Scientist: What surface does this minibinder cover on its target, the NusG-like N-terminal domain-containing protein from Methylobacterium?

The target sequence is: MAQAAGEPNPVRWHAAVTNPGCELSVRDAMARRGVDTVLPMLRFWRVQNRKRIVAERPLMARVVLFGLDPSTQNVAGIYGLERIVRGASDRWAVLNQGEVQDLRMRILRGEFDATLRDSHPYIEVPPLIRHLVAIGALPYSATCTHSAAKRLGLKFKEVA

The starting binder, of 63 residues, is: MEEIRKKIEDAIDNLDDAYFSLWDLVEMLKEMKKSKTNKRKIKKLEKIMDKIEKAIWELSKLL

Computed backbone of the complex, before any changes:
């Protein structure tokens, strides 16, 4: 705790865009390098061969969030990593750490896990997802509840 | 106006369902024994998924 108190947090958060279907493998490759990652998964029940099994799919297509200390870490050469989202300055966009932590806490609370409950409450669109839309990492439809609600019975509250 | 918006959103939802059905299929193929045939199928499916996602992006611009 005190060891980091006089130093700025060297970790900066970014968004990676993967090739289609490569979200898990890119996350795993980043994790093998010690890079912190956030990849929200929708979890739900699916009936297969007369048995109920747990199924998962990414909440966001092709997006893996990662926290990088540029002095000691890199993500160069990861197979399936297409690009890193850039901001207005043509540098890697830096995500708000508080919004990343908010999303992480939502995952830990099970907000995207329909196997934990019998009902499907409304959830608010995470602020990070709104930001990812604003910087061009996700389409506007990512703030809509239709695809998540249809698959999981979750609904994002529309912004008035 | 809202009927048009809702129809566009419905189309996006249908494409999203198709995208993730293919996502599931790709995951199933990755868990099977590795073969040249399965690797080719995965590549073809990922290209189809890319086209579906591009369609979603274009439709989203109409919202």
């Amino acid at each position: 705790m005190a060891q980091a108190a006089g130093e700025p947090n060297p970790v900066r958060w970014h968004a990676a865009v993967t090739n289609p279907g490569c979200e898990l493998s890119v996350r795993d490759a980043m994790a093998r390098r010690g890079v912190d990652t956030v990849l929200p998964m929708l979890r739900f029940w699916r009936v297969q061969n007369r048995k109920r099994i747990v199924a998962e799919r990414p909440l966001m297509a092709r997006v893996v969030l990662f926290g990088l200390d540029p002095s000691t870490q890199n993500v160069a050469g990861i197979y399936g990593l297409e690009r890193i989202v850039r901001g207005a300055s043509d540098r890697w966009a830096v995500l708000n750490q508080g919004e990343v932590q908010d999303l992480r806490m939502r995952i830990l609370r099970g907000e995207f896990d329909a196997t934990l409950r019998d009902s499907h409450p409304y959830i608010e669109v995470p602020p990070l997802i709104r930001h990812l839309v604003a910087i061009g990492a996700l389409p506007y439809s990512a703030t809509c509840t239709h695809s998540a609600a249809k698959r999981l019975g979750l609904k994002f509250k529309e912004v008035a | 106006m809202e009927e048009i918006r809702k129809k566009i959103e419905d189309a996006i939802d249908n494409l999203d369902d198709a995208y993730f059905s293919l996502w599931d299929l790709v995951e199933m193929l990755k868990e099977m024994k590795k073969s040249k045939t399965n690797k080719r199928k995965i590549k073809k499916l990922e290209k189809i998924m890319d086209k579906i996602e591009k369609a979603i992006w274009e439709l989203s611009k109409l919202l």

Colleague: Its two helices lie across a mixed surface. The first faces target Glu23, Leu24, Pro58 and Ala61, along with the positively charged Arg46, Arg57 and Arg151. The second covers target loops around Pro20, Arg62 and Ala137 to Pro139, and reaches Tyr140 and Ser141. Every structure and binding outcome here comes from computation, not measurement.

Scientist: Call the best design so far the reference. In the first trial, is it correct that Ser21→Asp + Glu27→Gln + Trp57→Asn outperforms the starting binder?

Colleague: No, it is predicted to underperform badly. In the reference, binder Trp57 rests against target Ala137, Leu138 and Pro139, while binder Glu27 only grazes the target and Ser21 makes no lasting contact. The variant cannot be placed reliably. Losing a broad ring against a nonpolar loop is a plausible cause, but the three replacements are not separated.

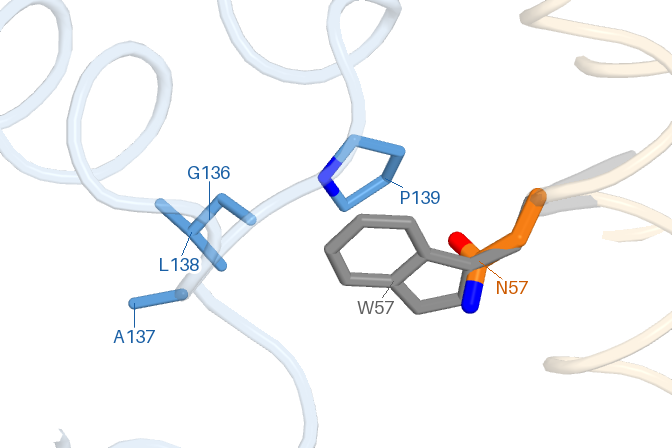
Trp57→Asn overlaid on the reference pose near target Gly136 to Pro139, with the old side chain gray, the new one orange and target residues blue. Each close-up shows one of several predicted models, with close polar atoms joined by dashes; only those that persist from model to model count as bonds in the text.

Scientist: Weaker or stronger: the binder with Glu9→Thr + Trp23→Asn + Asp24→Gln?

Colleague: Much weaker, by prediction. Binder Trp23 normally hydrogen-bonds to target Glu23 and lies against Leu24, Arg57 and Pro58, and binder Asp24 forms a salt bridge with target Arg46. The variant has no dependable pose. Losing the ring and the salt bridge probably outweighs any relief from removing the charge of binder Glu9 near target Glu158.

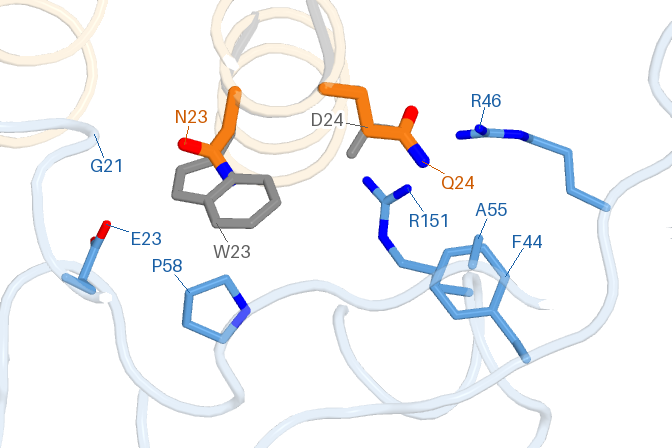
Trp23→Asn + Asp24→Gln overlaid on the reference pose, near target Glu23, Arg46 and Pro58.

Scientist: Is Trp23→Glu alone predicted to bind more strongly?

Colleague: No, it is predicted to bind far more weakly, again with no trustworthy placement. This trial isolates binder position 23. Glutamate lacks the flat surface that covers target Leu24 and Pro58, and it would confront target Glu23 with a like charge in place of a hydrogen-bond donor.

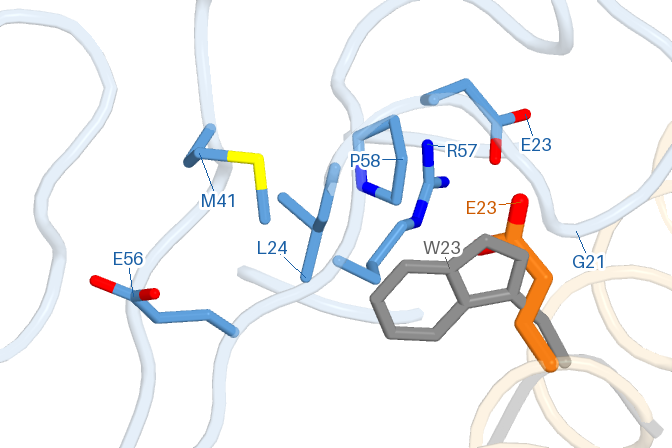
Trp23→Glu overlaid on the reference pose, among target Glu23, Leu24, Arg57 and Pro58.

Scientist: Is the Glu53→Tyr variant predicted to be the better binder?

Colleague: Yes, predicted better. On the second helix, binder Glu53 forms a salt bridge with target Arg62. Tyrosine gives that up but lies against both Arg62 and Ala61, so broader packing seems to be worth more here than the charge pair. Elsewhere, binder Trp57 gains contact with target Gly136, binder Asp13 loses a hydrogen bond to the target's Ser147 backbone, and binder Glu46 leaves target Pro20. Tyr53 joins the reference.

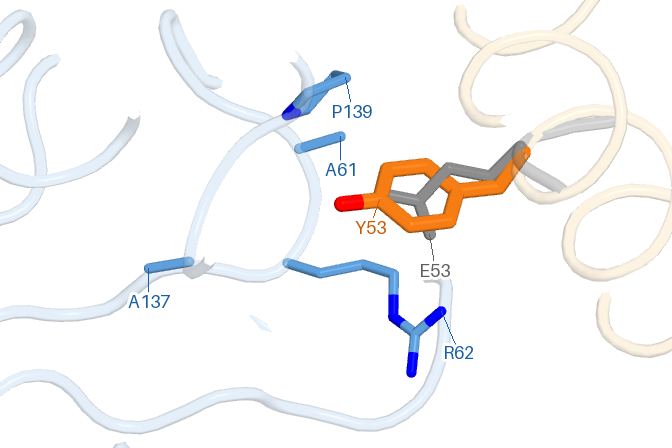
Glu53→Tyr beside target Ala61, Arg62, Ala137 and Pro139.

Scientist: What's Asp16→His + Asp17→Asn + Trp23→Met likely to do to binding?

Colleague: It is expected to diminish it greatly. The two binder aspartates only brush the target in this reference, whereas His16 meets target Arg151 and Asn17 hydrogen-bonds to target Arg57. Binder Met23 still touches target Leu24 and Pro58, but loses tryptophan's contact with Arg57 and its hydrogen bond to Glu23, which now bonds to binder Tyr19. The missing tryptophan is the likeliest cause, though the other replacements may contribute.

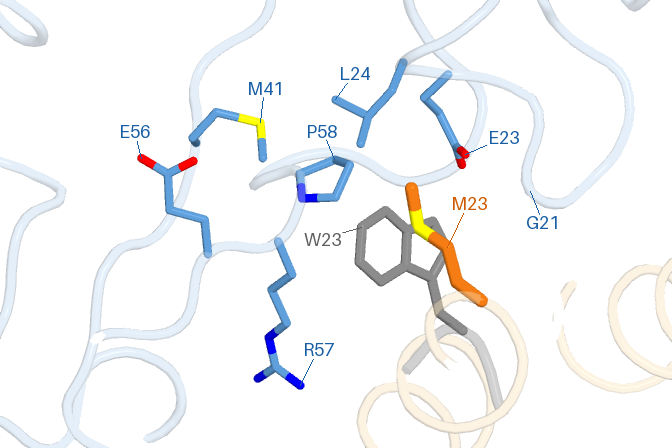
Trp23→Met among target Glu23, Leu24, Arg57 and Pro58.

Scientist: Is it correct that Tyr19→Gln outperforms the reference?

Colleague: Yes, it is predicted to, and it is carried forward. On the first helix, binder Tyr19 sits against target Ala61, which glutamine hardly reaches, so the local contact does not explain the gain. The benefit may be indirect: binder Asp16 picks up a salt bridge with target Arg57, and binder Glu46 returns to target Pro20.

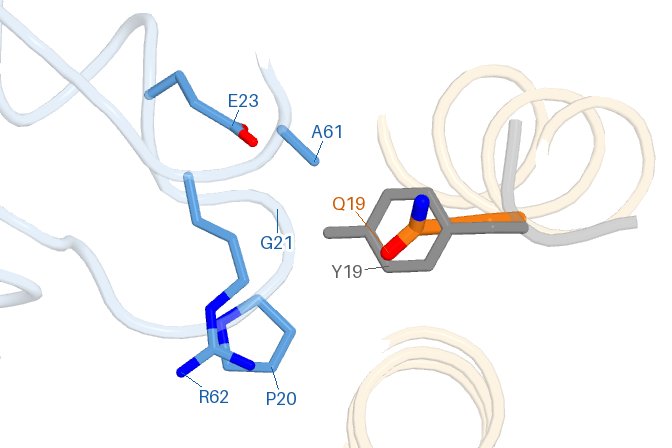
Tyr19→Gln near target Glu23, Ala61 and Arg62.

Scientist: Weaker or stronger with Glu9→Thr by itself?

Colleague: Neither, in the prediction, so the reference stays. Binder Glu9 skims target Cys144 and His146, and threonine skims only Cys144. This suggests that the large loss in the earlier trial containing it comes from the replacements at binder positions 23 and 24.

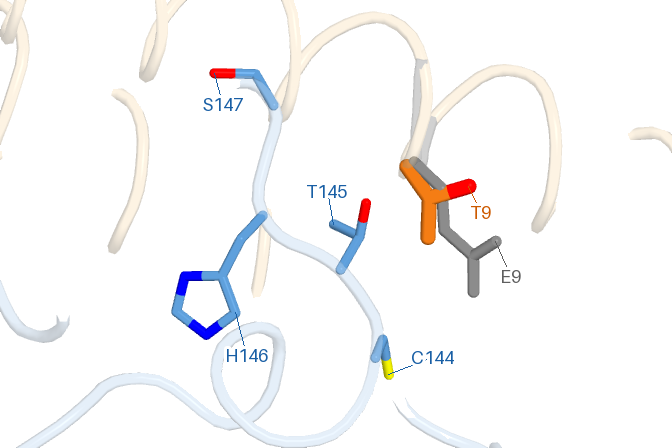
Glu9→Thr near target Cys144 and His146.

Scientist: Is Arg5→Met predicted to bind more strongly?

Colleague: No, it appears comparable and is not kept. Binder Arg5, early in the first helix, has only a glancing contact with target Tyr140, and methionine has no persistent one. There seems little to lose here.

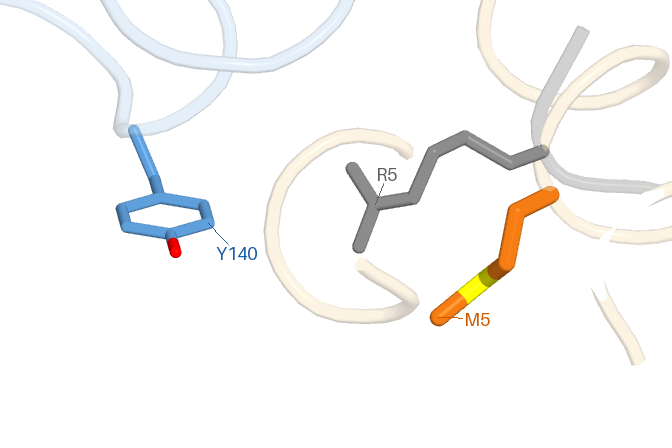
Arg5→Met near target Tyr140.

Scientist: Would Glu46→Arg be the better binder?

Colleague: No, predicted comparable, so Glu46 stays. Both side chains reach from the second helix to target Pro20. Arginine adds a hydrogen bond to that proline's backbone, but binder Lys30 loses its own to the backbone of target Gly21. The two changes may cancel.

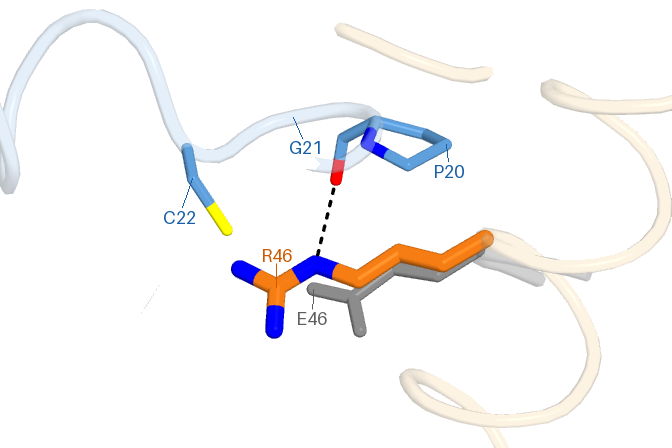
Glu46→Arg beside target Pro20, Gly21 and Cys22.

Scientist: What's Leu63→Ile likely to do?

Colleague: Likely nothing to predicted binding, and the reference holds. At the binder's tail, leucine touches target Tyr140 and Ser141. Isoleucine keeps only Tyr140, while binder Asp13 regains its bond to the backbone of target Ser147. Either hydrophobic side chain seems adequate beside that aromatic ring.

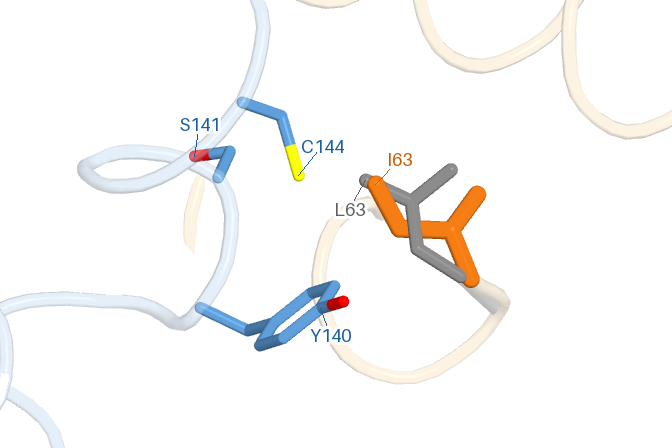
Leu63→Ile beside target Tyr140, Ser141 and Cys144.

Scientist: Is it fair to say that Trp23→Lys outperforms the reference?

Colleague: No, it is predicted to fall far short. Lysine touches target Gly21, abandoning tryptophan's contacts with Glu23, Leu24 and Pro58. Binder Lys30, Glu46 and Tyr53 also lose their respective contacts with target Gly21, Pro20 and Ala61. A positive charge might seem suited to target Glu23, but no salt bridge appears. The ring's shape probably helps seat the wider interface.

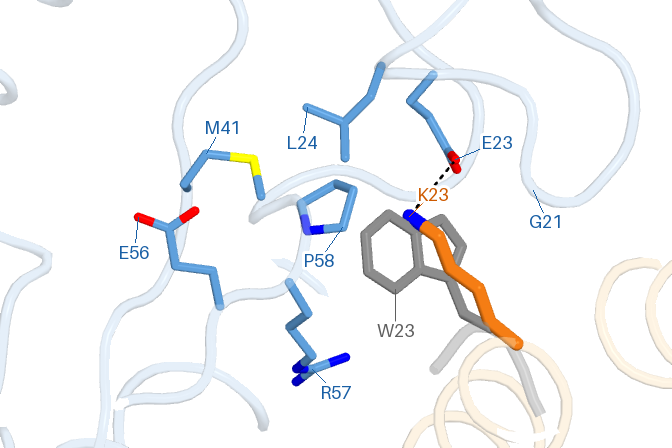
Trp23→Lys among target Gly21, Glu23, Leu24 and Pro58.

Scientist: Weaker or stronger: the binder with Lys6→Glu?

Colleague: Neither, as modelled, so it is set aside. At this first-helix position, neither side chain holds a contact with the target, which may be why even a charge reversal is tolerated.

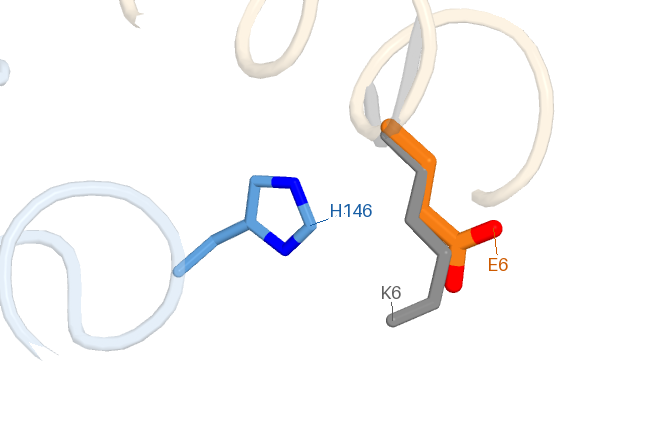
Lys6→Glu shown with target His146.

Scientist: Is Lys6→Asn predicted to bind more strongly?

Colleague: No, it looks comparable and is not adopted. Asparagine likewise finds no stable partner. Binder Asp13 gains a hydrogen bond to target Ser147, and binder Asp17 a salt bridge with target Lys150, without an evident advantage.

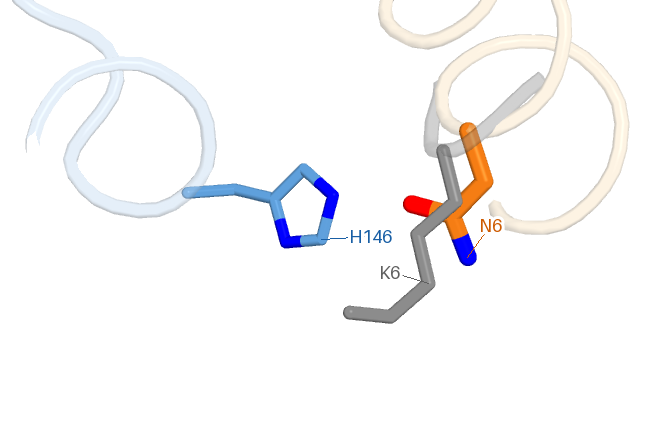
Lys6→Asn shown with target His146.

Scientist: Is Ser60→Asp predicted to make the better binder?

Colleague: No, predicted about equal, so serine remains. Near the end of the second helix, binder Ser60 already hydrogen-bonds to the backbone of target Tyr140 and Ser141. Aspartate keeps those bonds, adds another to Ser141, and presses against target Pro139 and Tyr140. The cost of stripping water from a charged group may offset the additions.

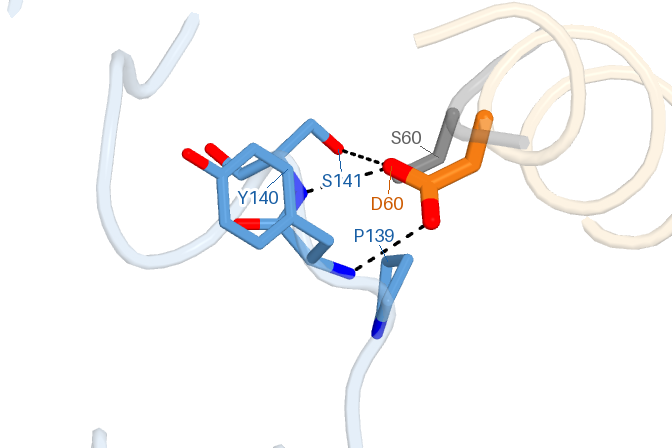
Ser60→Asp beside target Pro139, Tyr140 and Ser141.

Scientist: What's Asp13→Phe likely to do to binding?

Colleague: No real change is expected, and the reference stands. Binder Asp13 lightly touches target Ser147 and Lys150, whereas phenylalanine settles against Lys150. Packing on the lysine's carbon chain may simply substitute for a weak charge attraction.

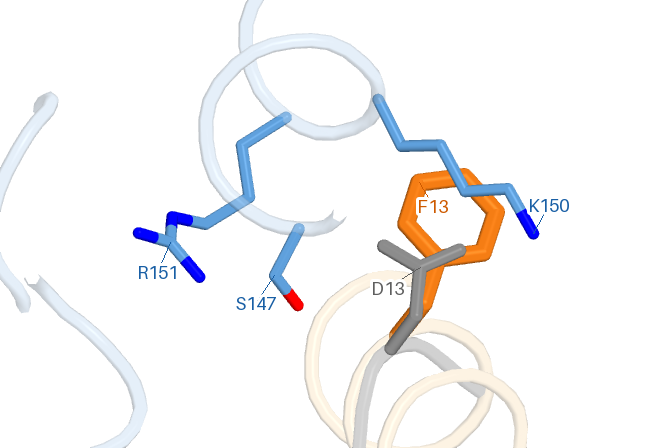
Asp13→Phe near target Ser147, Lys150 and Arg151.

Scientist: Is it correct that Lys6→Arg outperforms the reference?

Colleague: No, predicted performance is on par, and lysine stays. Arginine makes no lasting contact either. Binder Asp16 loses its salt bridge with target Arg57, which suggests that this pairing is dispensable.

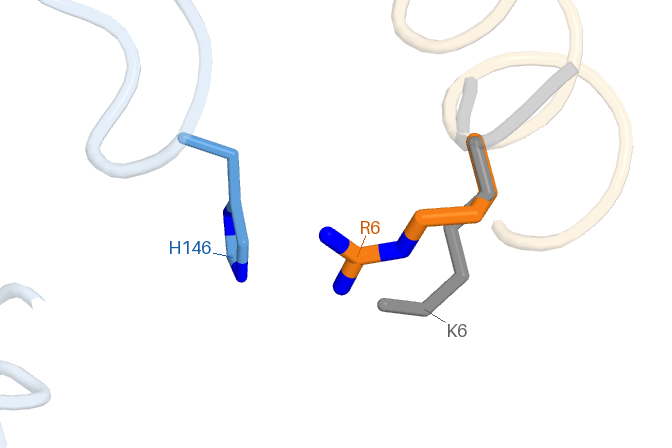
Lys6→Arg shown with target His146.

Scientist: Weaker or stronger with Leu25→Ala + Glu27→Gln + Glu46→Ser?

Colleague: Stronger, by prediction, and all three enter the reference. Binder Glu27 only grazes target Gly21 and Leu24, but glutamine hydrogen-bonds to the Gly21 backbone. Its amide can donate a hydrogen bond, as a carboxylate cannot. Binder position 25 has no regular contact before or after, while Ser46 and Asp50 draw back from target Pro20. The new bond is a reasonable explanation, but no trial isolates it, and Gln27 does not rescue the earlier variant lacking Trp57.

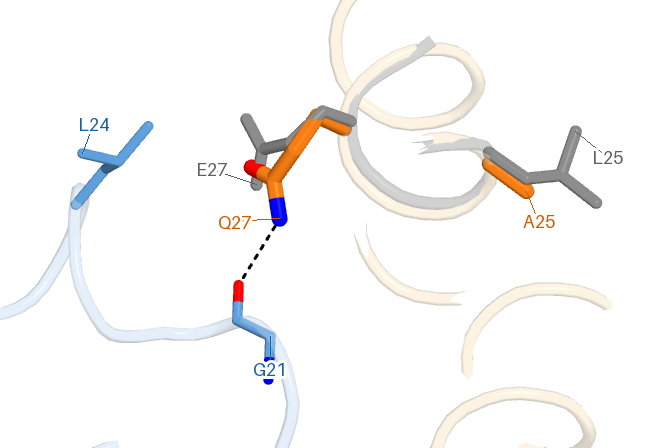
Glu27→Gln + Leu25→Ala shown with target Gly21 and Leu24.

Scientist: Which design ranks highest overall?

Colleague: The one with Tyr19→Gln + Leu25→Ala + Glu27→Gln + Glu46→Ser + Glu53→Tyr. It is predicted to bind far better than the start, and its interface is modelled with confidence.

Its sequence is: MEEIRKKIEDAIDNLDDAQFSLWDAVQMLKEMKKSKTNKRKIKKLSKIMDKIYKAIWELSKLL

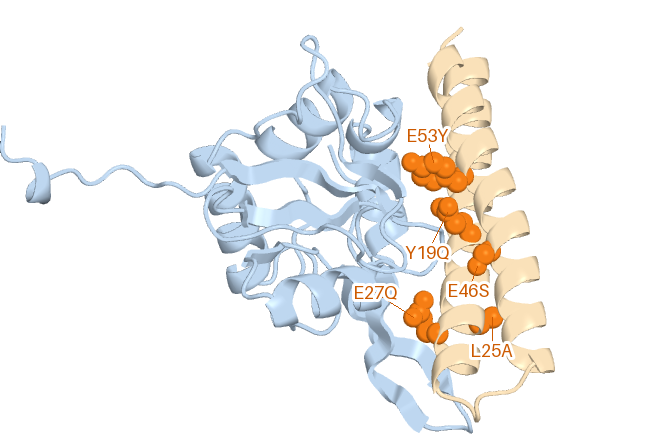
The whole final complex, with the target pale blue, the binder pale orange and side chains that differ from the start as orange spheres.

Scientist: So what does this target want from a binder?

Colleague: The predictions most clearly favor tryptophan at binder position 23, covering target Leu24, Met41, Arg57 and Pro58 while hydrogen-bonding to Glu23. They also favor tyrosine over glutamate at binder position 53, against target Ala61 and Arg62, and glutamine over tyrosine at binder position 19. Binder Trp57 on the target's Gly136 to Pro139 loop looks worth keeping, though it is never replaced alone. Binder Phe20 and Met49 add nonpolar contacts that no trial tests.

Around that core, the favored model has binder Asp24 and Asp50 paired with target Arg46 and Arg62, and the donors Gln27 and Lys30 bonded to the target's Gly21 backbone. Binder position 60 accepts serine or aspartate for bonding to the target backbone, and position 63 leucine or isoleucine, while the single replacements at 5, 6, 9 and 13 change little. The predictions argue against trading the tryptophans for smaller or charged side chains, above all at 23, and against assuming that an extra polar contact at the rim means tighter binding.